# Shaping a nanobody against a DUF86 protein

Our starting design was a nanobody that sat across the helices of its target, a DUF86 domain-containing protein from Cyanophyceae, using all three CDR loops and part of its framework. Every structure and binding effect we will discuss was computed rather than measured, and may be mistaken.

Target sequence: MHDLAVLLDIYHAITLIFQYSHNVSYQELEANQEKQDAILRRITIIGEATKRLSPEFRQEHPSIPWKEIAGMRDIISHKYDEVDLAEVWTVIQINLPTLHNYIVTLLPEKNG

Starting nanobody: QVQLQESGGGLVQPGGSLRLSCAASGFTYRVLDQSWVRQAPGEGREWVSYIILKVDYTYYADSVKGRFTIARDNVKNTLYLLMDSLKSDDTAVYYCARLVTPPSSTDPGNIDYVWGQGTQVTVSS

Here is the predicted structure of the unmutated complex.
Amino acid sequence: MHDLAVLLDIYHAITLIFQYSHNVSYQELEANQEKQDAILRRITIIGEATKRLSPEFRQEHPSIPWKEIAGMRDIISHKYDEVDLAEVWTVIQINLPTLHNYIVTLLPEKNG
Amino acid sequence: QVQLQESGGGLVQPGGSLRLSCAASGFTYRVLDQSWVRQAPGEGREWVSYIILKVDYTYYADSVKGRFTIARDNVKNTLYLLMDSLKSDDTAVYYCARLVTPPSSTDPGNIDYVWGQGTQVTVSS
């Protein structure tokens, strides 16, 4: 129950990032500080939520890069909290679709 | 191939109600969620509500919580959005969408949205 709620929090945060980045080019993202901030806020939420998953749950799924997911905000931030937009772009285009698919596979089936 | 078709939009007065429908036809891969997404002129897309079928979970954006209800009819393969207490800020084109993967997906990044054509909702006095 706790881990399911955490997985759904992650699912929703990813969905919001998809919302903010839909049909947005790299150049458009570079020019839009508000959108960058909204995306970074959700990336932070994903990392914090991942830390709330039980250790037992994470150990059951060792192929998922839990530490990298939890530290995603740190990867894209530099010294003095400067953002590396190229890394943000990679997170949006590659890492988040990958994580989204992982989350779907982890959700328990509801029997009808 | 899958096609999504919205209906039920129109012009209503503030405080009014509408029911949007989204009929699905054709073959679809594994469906992960179904959603209603809106876009006002000059704005980005907003996920208004979605349902994750696997766990019977529903989400509502804060802007519509308590006023909109997402519902699904599995027999008719139709998604609904019941909209009550409509406000001028709800004026937008409303799309239904399905997040899908291929049935045999083993790799990350194999997700995509299938979109309907949209239906206009206008709330004006």
């Amino acid at each position: 129950m706790h881990d399911l709620a955490v997985l759904l929090d992650i699912y929703h945060a990813i969905t919001l990032i998809f919302q903010y980045s839909h049909n947005v080019s790299y150049q458009e993202l570079e020019a839009n500080q508000e959108k960058q901030d909204a995306i970074l806020r959700r990336i932070t939420i994903i990392g914090e939520a991942t830390k709330r998953l039980s250790p037992e749950f994470r150990q059951e799924h060792p192929s998922i890069p839990w530490k990298e997911i939890a530290g995603m905000r740190d990867i894209i931030s530099h010294k003095y909290d400067e953002v590396d937009l190229a890394e943000v772009w990679t997170v949006i285009q590659i890492n988040l679709p990958t994580l989204h698919n992982y989350i779907v596979t982890l959700l328990p089936e509801k029997n009808g | 191939q899958v096609q999504l078709q919205e209906s039920g939009g129109g012009l209503v007065q503030p405080g009014g109600s509408l029911r949007l429908s989204c009929a699905a036809s054709g073959f679809t891969y594994r469906v992960l969620d179904q959603s209603w997404v809106r876009q006002a002129p000059g704005e980005g897309r907003e996920w208004v509500s979605y349902i994750i079928l696997k766990v019977d979970y529903t989400y509502y954006a804060d802007s519509v919580k308590g006023r909109f209800t997402i519902a699904r009819d599995n027999v008719k393969n139709t998604l609904y959005l019941l909209m009550d207490s409509l406000k001028s800020d709800d004026t937008a084109v409303y799309y239904c969408a399905r997040l899908v993967t291929p049935p045999s997906s083993t790799d990350p990044g194999n997700i995509d949205y299938v979109w309907g054509q949209g239906t206009q909702v206008t709330v004006s006095s």

Numbering runs sequentially along each chain, without an antibody scheme. On one side, the binder's Asp33, Trp47 and Tyr50 met the target helix bearing Tyr11, His12, Thr15 and Gln19. On the other, the binder's Leu32 and Ile111 rested on the helix bearing target His100 and Val104, while binder Lys54 reached the loop beyond it. Each mutant was made from, and compared with, the running best, initially this design.

## 1. p.Ile52Phe/p.Lys54Ile

The predicted effect of p.Ile52Phe/p.Lys54Ile, both in CDR2, was strongly negative. Binder Ile52 had leaned on target Tyr11, and binder Lys54 had hydrogen-bonded to the target backbone at Val104, Leu107 and Lys110. The mutant could not be placed reliably. Added bulk at 52 or the lost amine at 54 might have been responsible.

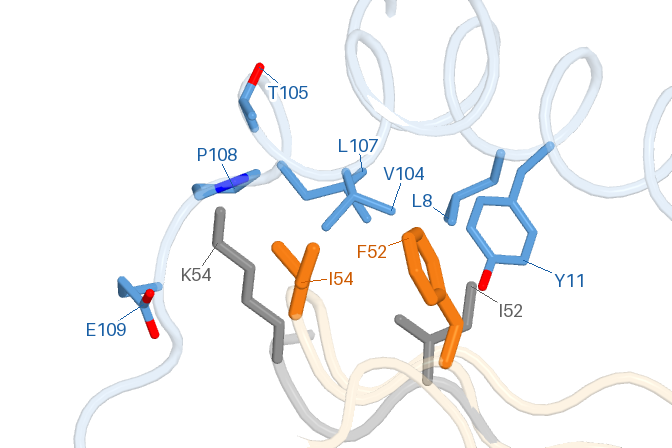
Binder p.Ile52Phe/p.Lys54Ile overlaid on the earlier pose, with old side chains gray, new ones orange, and target residues including Tyr11 and Val104 blue. In every panel, a dashed line is a polar contact in that particular model; only those that persist from model to model count as bonds in the text.

## 2. p.Lys54Val

On its own, p.Lys54Val was predicted to diminish binding sharply, and no dependable pose emerged. Lysine can donate hydrogen bonds to the carbonyls exposed where a helix ends, as around target Val104 and Leu107. Valine's short, nonpolar side chain cannot, which probably explains the loss.

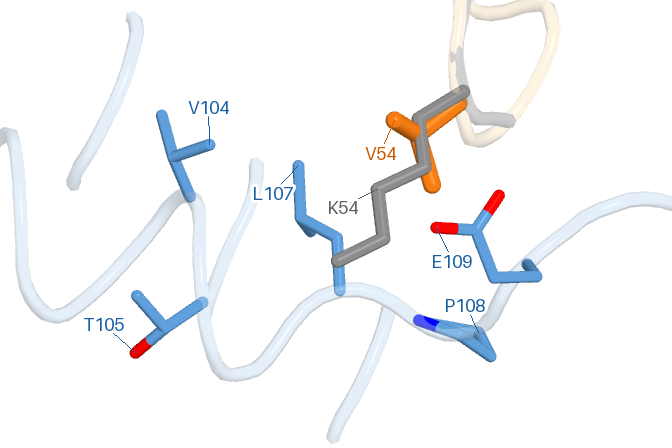
Binder p.Lys54Val on the earlier pose, beside target Val104, Leu107 and Glu109.

## 3. p.Tyr57Ile/p.Thr101Gln

With p.Tyr57Ile/p.Thr101Gln, the nanobody was far more likely to bind, by the model, and this mutant became the running best. In CDR2, Ile57 lay against target Leu8, as tyrosine had. In CDR3, Thr101 had only grazed target Asn101, whereas the longer glutamine hydrogen-bonded to it.

Elsewhere, binder Asp33 settled against target Tyr11, and binder Trp47 against target His12 and Leu16. Binder Arg45 lost its hydrogen bond to target His22, and binder Tyr50 its contact with target Tyr11. The new bond to asparagine is an attractive explanation, but neither mutation was tested alone.

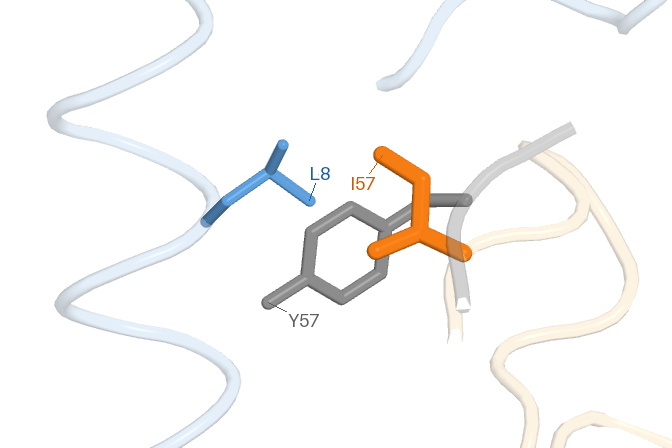
Binder p.Tyr57Ile next to target Leu8.

## 4. p.Lys54Gln

The mutation p.Lys54Gln had a strongly negative predicted effect. Where lysine had held the target backbone around Val104 and Leu107, glutamine left the whole binding arrangement uncertain. Glutamine can donate hydrogen bonds too, so polarity alone seemed insufficient. The site may need lysine's reach, its positive charge, or both.

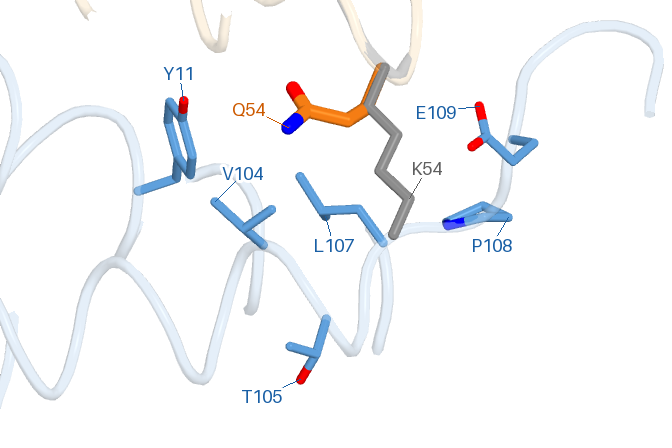
Binder p.Lys54Gln superimposed on the earlier pose, with target Val104, Thr105 and Leu107.

## 5. p.Leu32Trp

In CDR1, p.Leu32Trp was predicted to diminish binding. Tryptophan kept leucine's contact with target Val104. Binder Lys54 also came to rest on that valine, and binder Leu99 and Ile111 on target His100. These gains do not explain the decline, and they remind us that extra contact need not mean a better design.

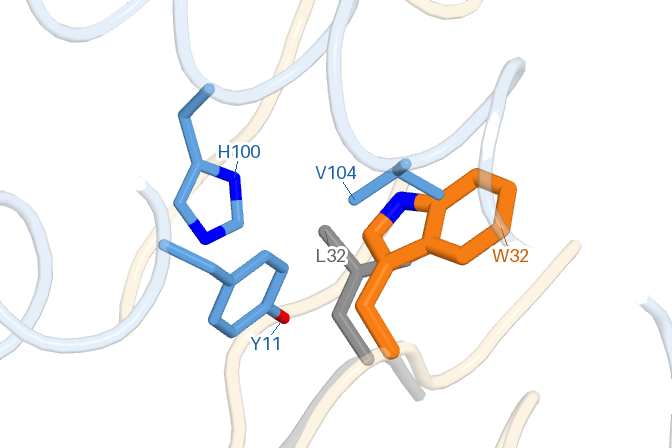
Binder p.Leu32Trp among target Tyr11, His100 and Val104.

## 6. p.Tyr113Val

By the model, p.Tyr113Val made binding much less likely. This CDR3 tyrosine had covered target Phe18, Gln19 and His22. Valine still touched Phe18 and His22, adding a backbone hydrogen bond to the latter, but no longer reached Gln19.

Although new contacts formed elsewhere with target Thr15 and Gln19, binder Tyr50 lost its hydrogen bond to target His12, and binder Ile57 left target Leu8. The smaller side chain may have let the nanobody shift at CDR2's expense.

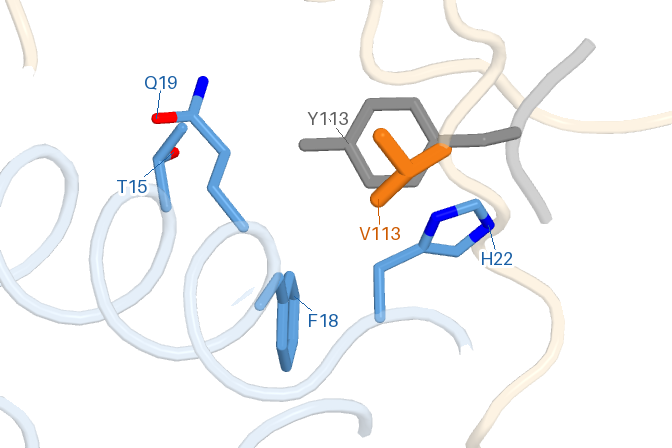
Binder p.Tyr113Val with target Thr15, Phe18, Gln19 and His22.

## 7. p.Leu53Pro

In CDR2, p.Leu53Pro was predicted to boost binding, and it was carried forward into the running best. Neither leucine nor proline made lasting contact with the target. In CDR1, however, Arg30 gained hydrogen bonds to target Asn101 and Thr105, and Leu32 met that same asparagine. Binder Trp47 gave up target His12 and Leu16, and binder Ile111 left target Phe18. Proline restricts the backbone, so it may have acted indirectly, by adjusting how the loops sat.

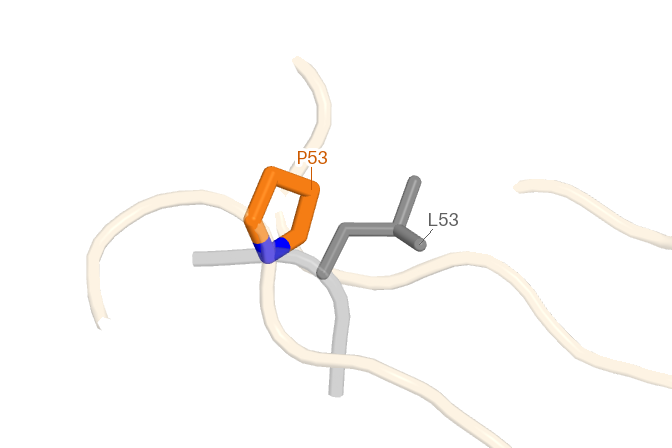
Binder p.Leu53Pro, with no target residue near enough to draw.

## 8. p.Ile57Leu/p.Tyr113Leu

For p.Ile57Leu/p.Tyr113Leu, the predicted effect was heavily negative. Binder Ile57 had touched target Leu8, and binder Tyr113 target Phe18, but the mutant had no trustworthy placement. Both replacements were hydrophobic, suggesting that shape or aromatic character mattered, though we cannot say which position was responsible.

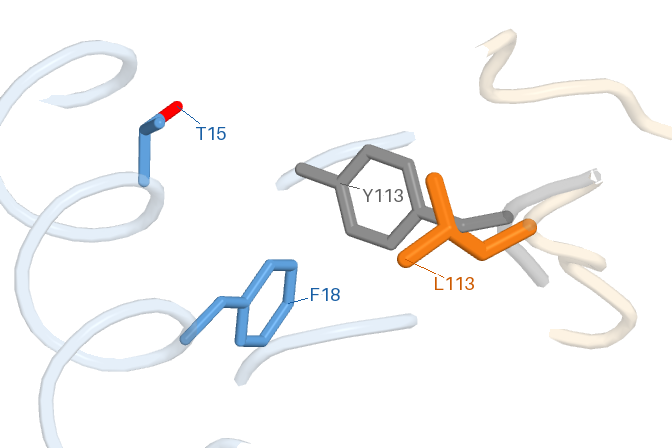
Binder p.Tyr113Leu laid over the earlier pose, near target Thr15 and Phe18.

## 9. p.Gln101Ser

The p.Gln101Ser mutant was far less likely to bind, by the model. Serine preserved the hydrogen bond to target Asn101, but the surroundings rearranged. Contacts appeared at target Tyr11 and Phe18, while binder Arg30 lost its bond to target Thr105, and framework Arg45 and Trp47 lost packing against target His22 and Thr15, respectively. Perhaps glutamine's length allowed the bond without pulling the rest of the interface out of place.

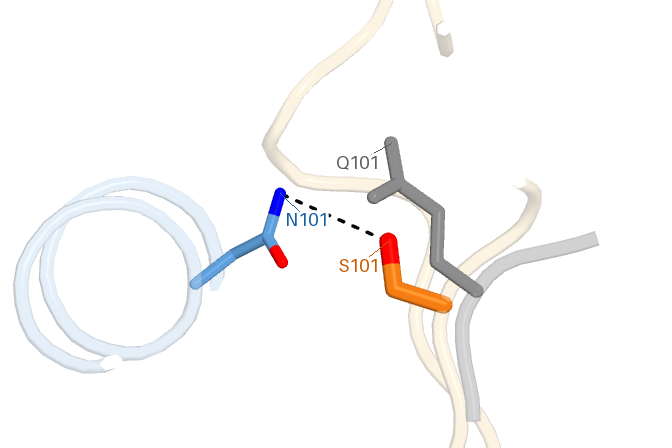
Binder p.Gln101Ser beside target Asn101.

## 10. p.Tyr50Phe

Predicted binding was greatly diminished by p.Tyr50Phe. In the running best, this CDR2 tyrosine lay against target Tyr11 and Thr15 and hydrogen-bonded to target His12. Phenylalanine lacks only the hydroxyl, yet it yielded no convincing complex, which points to that hydrogen bond as important.

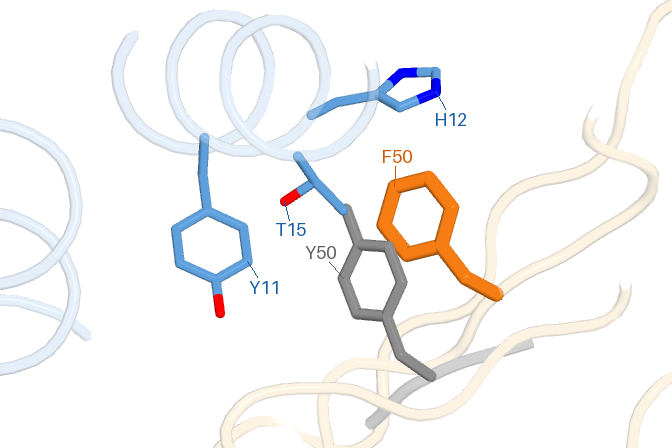
Binder p.Tyr50Phe with target Tyr11, His12 and Thr15.

## 11. p.Arg30Gly/p.Asp33Ile

Together, the CDR1 mutations p.Arg30Gly/p.Asp33Ile had a large negative predicted effect. Binder Arg30 had hydrogen-bonded to target Asn101 and Thr105, and binder Asp33 to target Tyr11, tying this loop to both helices. Neither new side chain could make those bonds, and the pose became uncertain. Either loss might have been enough.

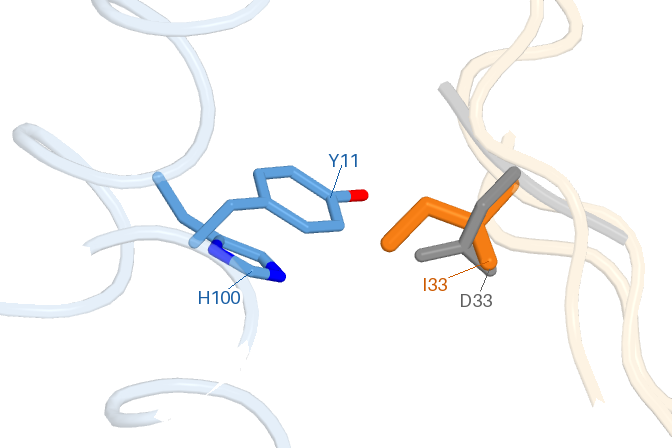
Binder p.Asp33Ile on the earlier pose, with target Tyr11 and His100.

## 12. p.Tyr59Asn/p.Leu99Tyr

The model made p.Tyr59Asn/p.Leu99Tyr much less likely to bind. Tyr59 in CDR2 had rested on target His12, while Leu99 in CDR3 had just brushed target Tyr11 and His100. With no reliable complex to inspect, we can only suggest that asparagine offered too little surface, or that the new tyrosine crowded the interface.

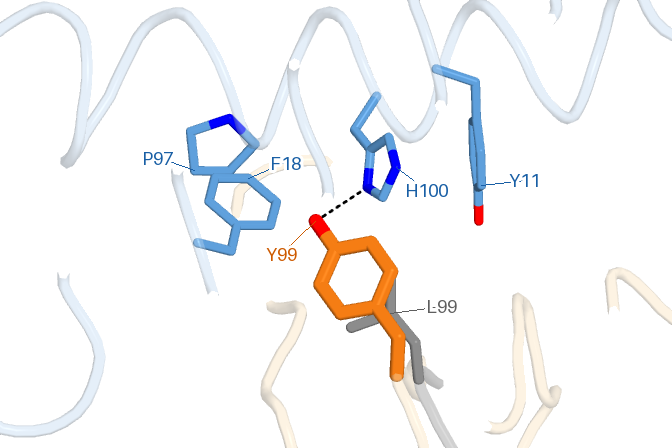
Binder p.Leu99Tyr among target Tyr11, Phe18, Pro97 and His100.

## 13. p.Tyr50Leu

With p.Tyr50Leu, the predicted effect was severely negative, and the nanobody's position was unresolved. Leucine offered neither the flat ring that had met target Tyr11 and Thr15 nor the hydroxyl that had bonded to target His12. As with phenylalanine, hydrophobic surface alone appeared inadequate.

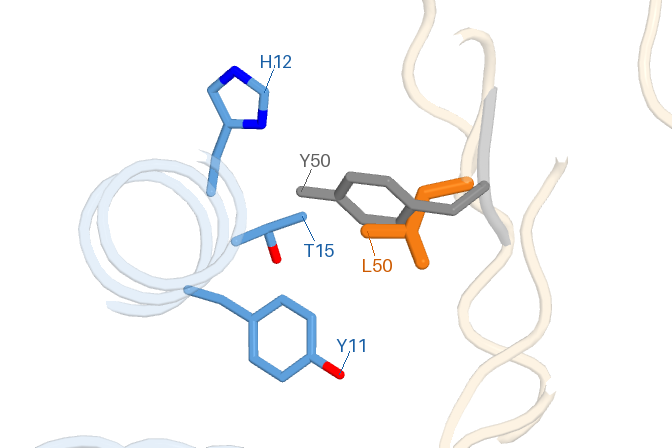
Binder p.Tyr50Leu overlaid on the earlier pose, beside target Tyr11, His12 and Thr15.

## 14. p.Lys54Phe

The mutation p.Lys54Phe was predicted to diminish binding drastically. By now, lysine's hydrogen bonds to the target backbone included Thr105 as well as Val104 and Leu107. Phenylalanine gave no credible pose. Like valine and glutamine, it lacks the long, charged arm that seemed to suit this helix end.

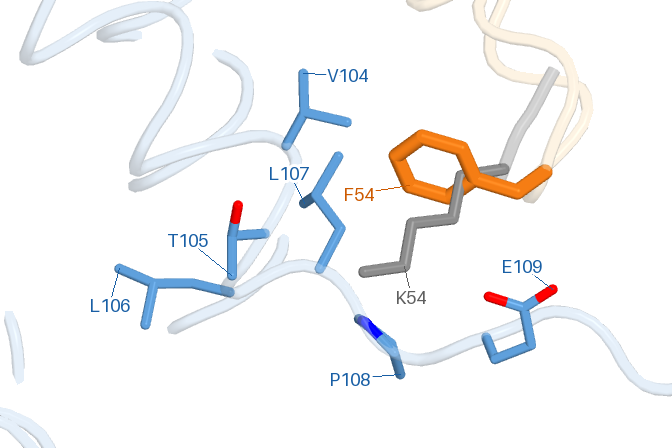
Binder p.Lys54Phe on the earlier pose, along target Val104 through Glu109.

## 15. p.Ile52Phe/p.Asp56Arg

Binding became far less likely, by the model, with p.Ile52Phe/p.Asp56Arg. Binder Ile52 had contacted target Tyr11, and binder Asp56 had formed a salt bridge with target Lys110. The mutant could not be positioned with any certainty. Arginine might have repelled that lysine, or phenylalanine might have been too bulky, but neither mutation was tried alone.

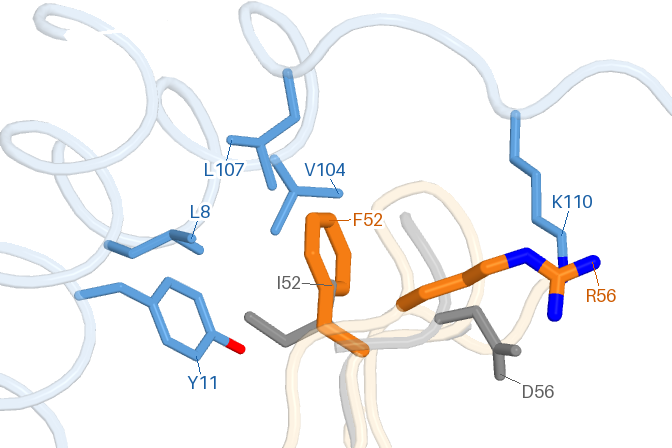
Binder p.Ile52Phe/p.Asp56Arg superimposed on the earlier pose, with target Leu8, Tyr11 and Lys110.

## 16. p.Leu32Thr

The predicted effect of p.Leu32Thr was strongly negative. Leucine had nestled against target Asn101 and Val104, whereas the smaller, more polar threonine produced no well-defined complex. Since tryptophan had also fallen short, though by less, a medium-sized hydrophobic side chain seemed to fit here.

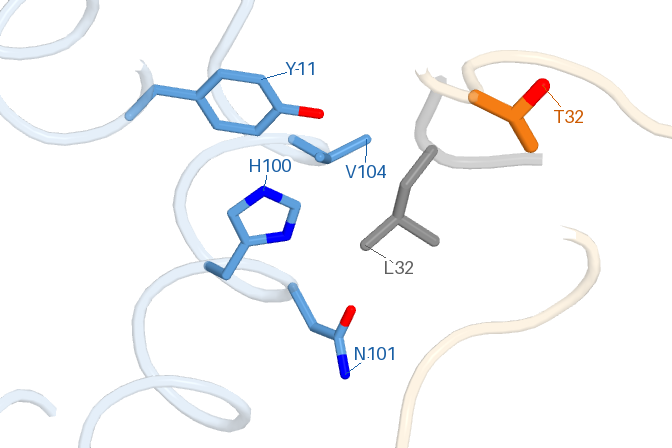
Binder p.Leu32Thr with target Tyr11, His100, Asn101 and Val104.

## 17. p.Asp33Phe

In CDR1, p.Asp33Phe was predicted to diminish binding steeply. Aspartate had both touched and hydrogen-bonded to target Tyr11, and the mutant's placement was left in doubt. A large nonpolar ring probably made a poor substitute for a compact hydrogen-bond acceptor, a reading consistent with the double mutant that carried isoleucine here.

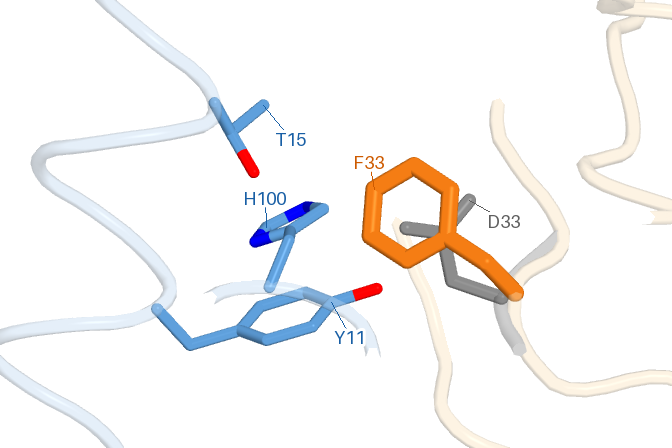
Binder p.Asp33Phe laid over the earlier pose, near target Tyr11, Thr15 and His100.

## What this target wants from a binder

The best design overall was mutant 7, which carried p.Leu53Pro/p.Tyr57Ile/p.Thr101Gln and was, by the model, far more likely to bind than the start.

Its sequence: QVQLQESGGGLVQPGGSLRLSCAASGFTYRVLDQSWVRQAPGEGREWVSYIIPKVDITYYADSVKGRFTIARDNVKNTLYLLMDSLKSDDTAVYYCARLVQPPSSTDPGNIDYVWGQGTQVTVSS

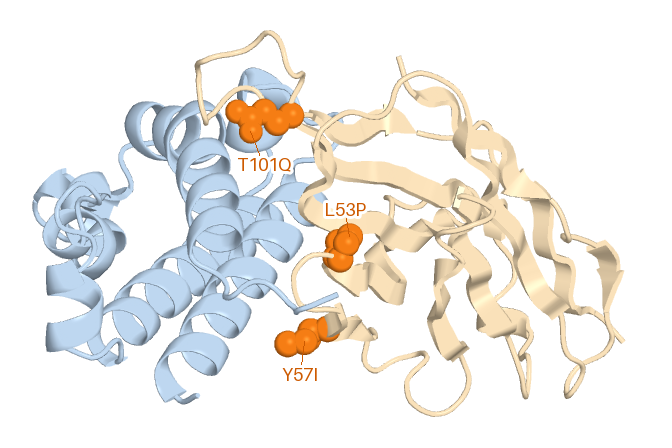
The whole final complex, with the target pale blue, the binder pale orange, and the side chains changed by p.Leu53Pro/p.Tyr57Ile/p.Thr101Gln as orange spheres.

The predictions favored well-placed polar groups on the binder: Lys54 for the target backbone around Val104 to Leu107, the Tyr50 hydroxyl for target His12, a compact Asp33 for target Tyr11, and a long Gln101 for target Asn101. Around these, they favored a medium-sized hydrophobic Leu32 against target Val104 and an aromatic Tyr113 against target Phe18. Binder Pro53 appeared to help indirectly. The binder's Arg30, Ile52, Asp56, Ile57 and Tyr59 also lined the interface, but were mutated only in pairs, so their individual worth remained uncertain.

What the predictions argued against was replacing the lysine at binder position 54, removing hydrogen-bonding groups at 33 or 50, shortening 101 or 113, and making 32 either bulky or small and polar. At the polar anchors, they favored keeping the reach and the hydrogen bond over adding hydrophobic surface.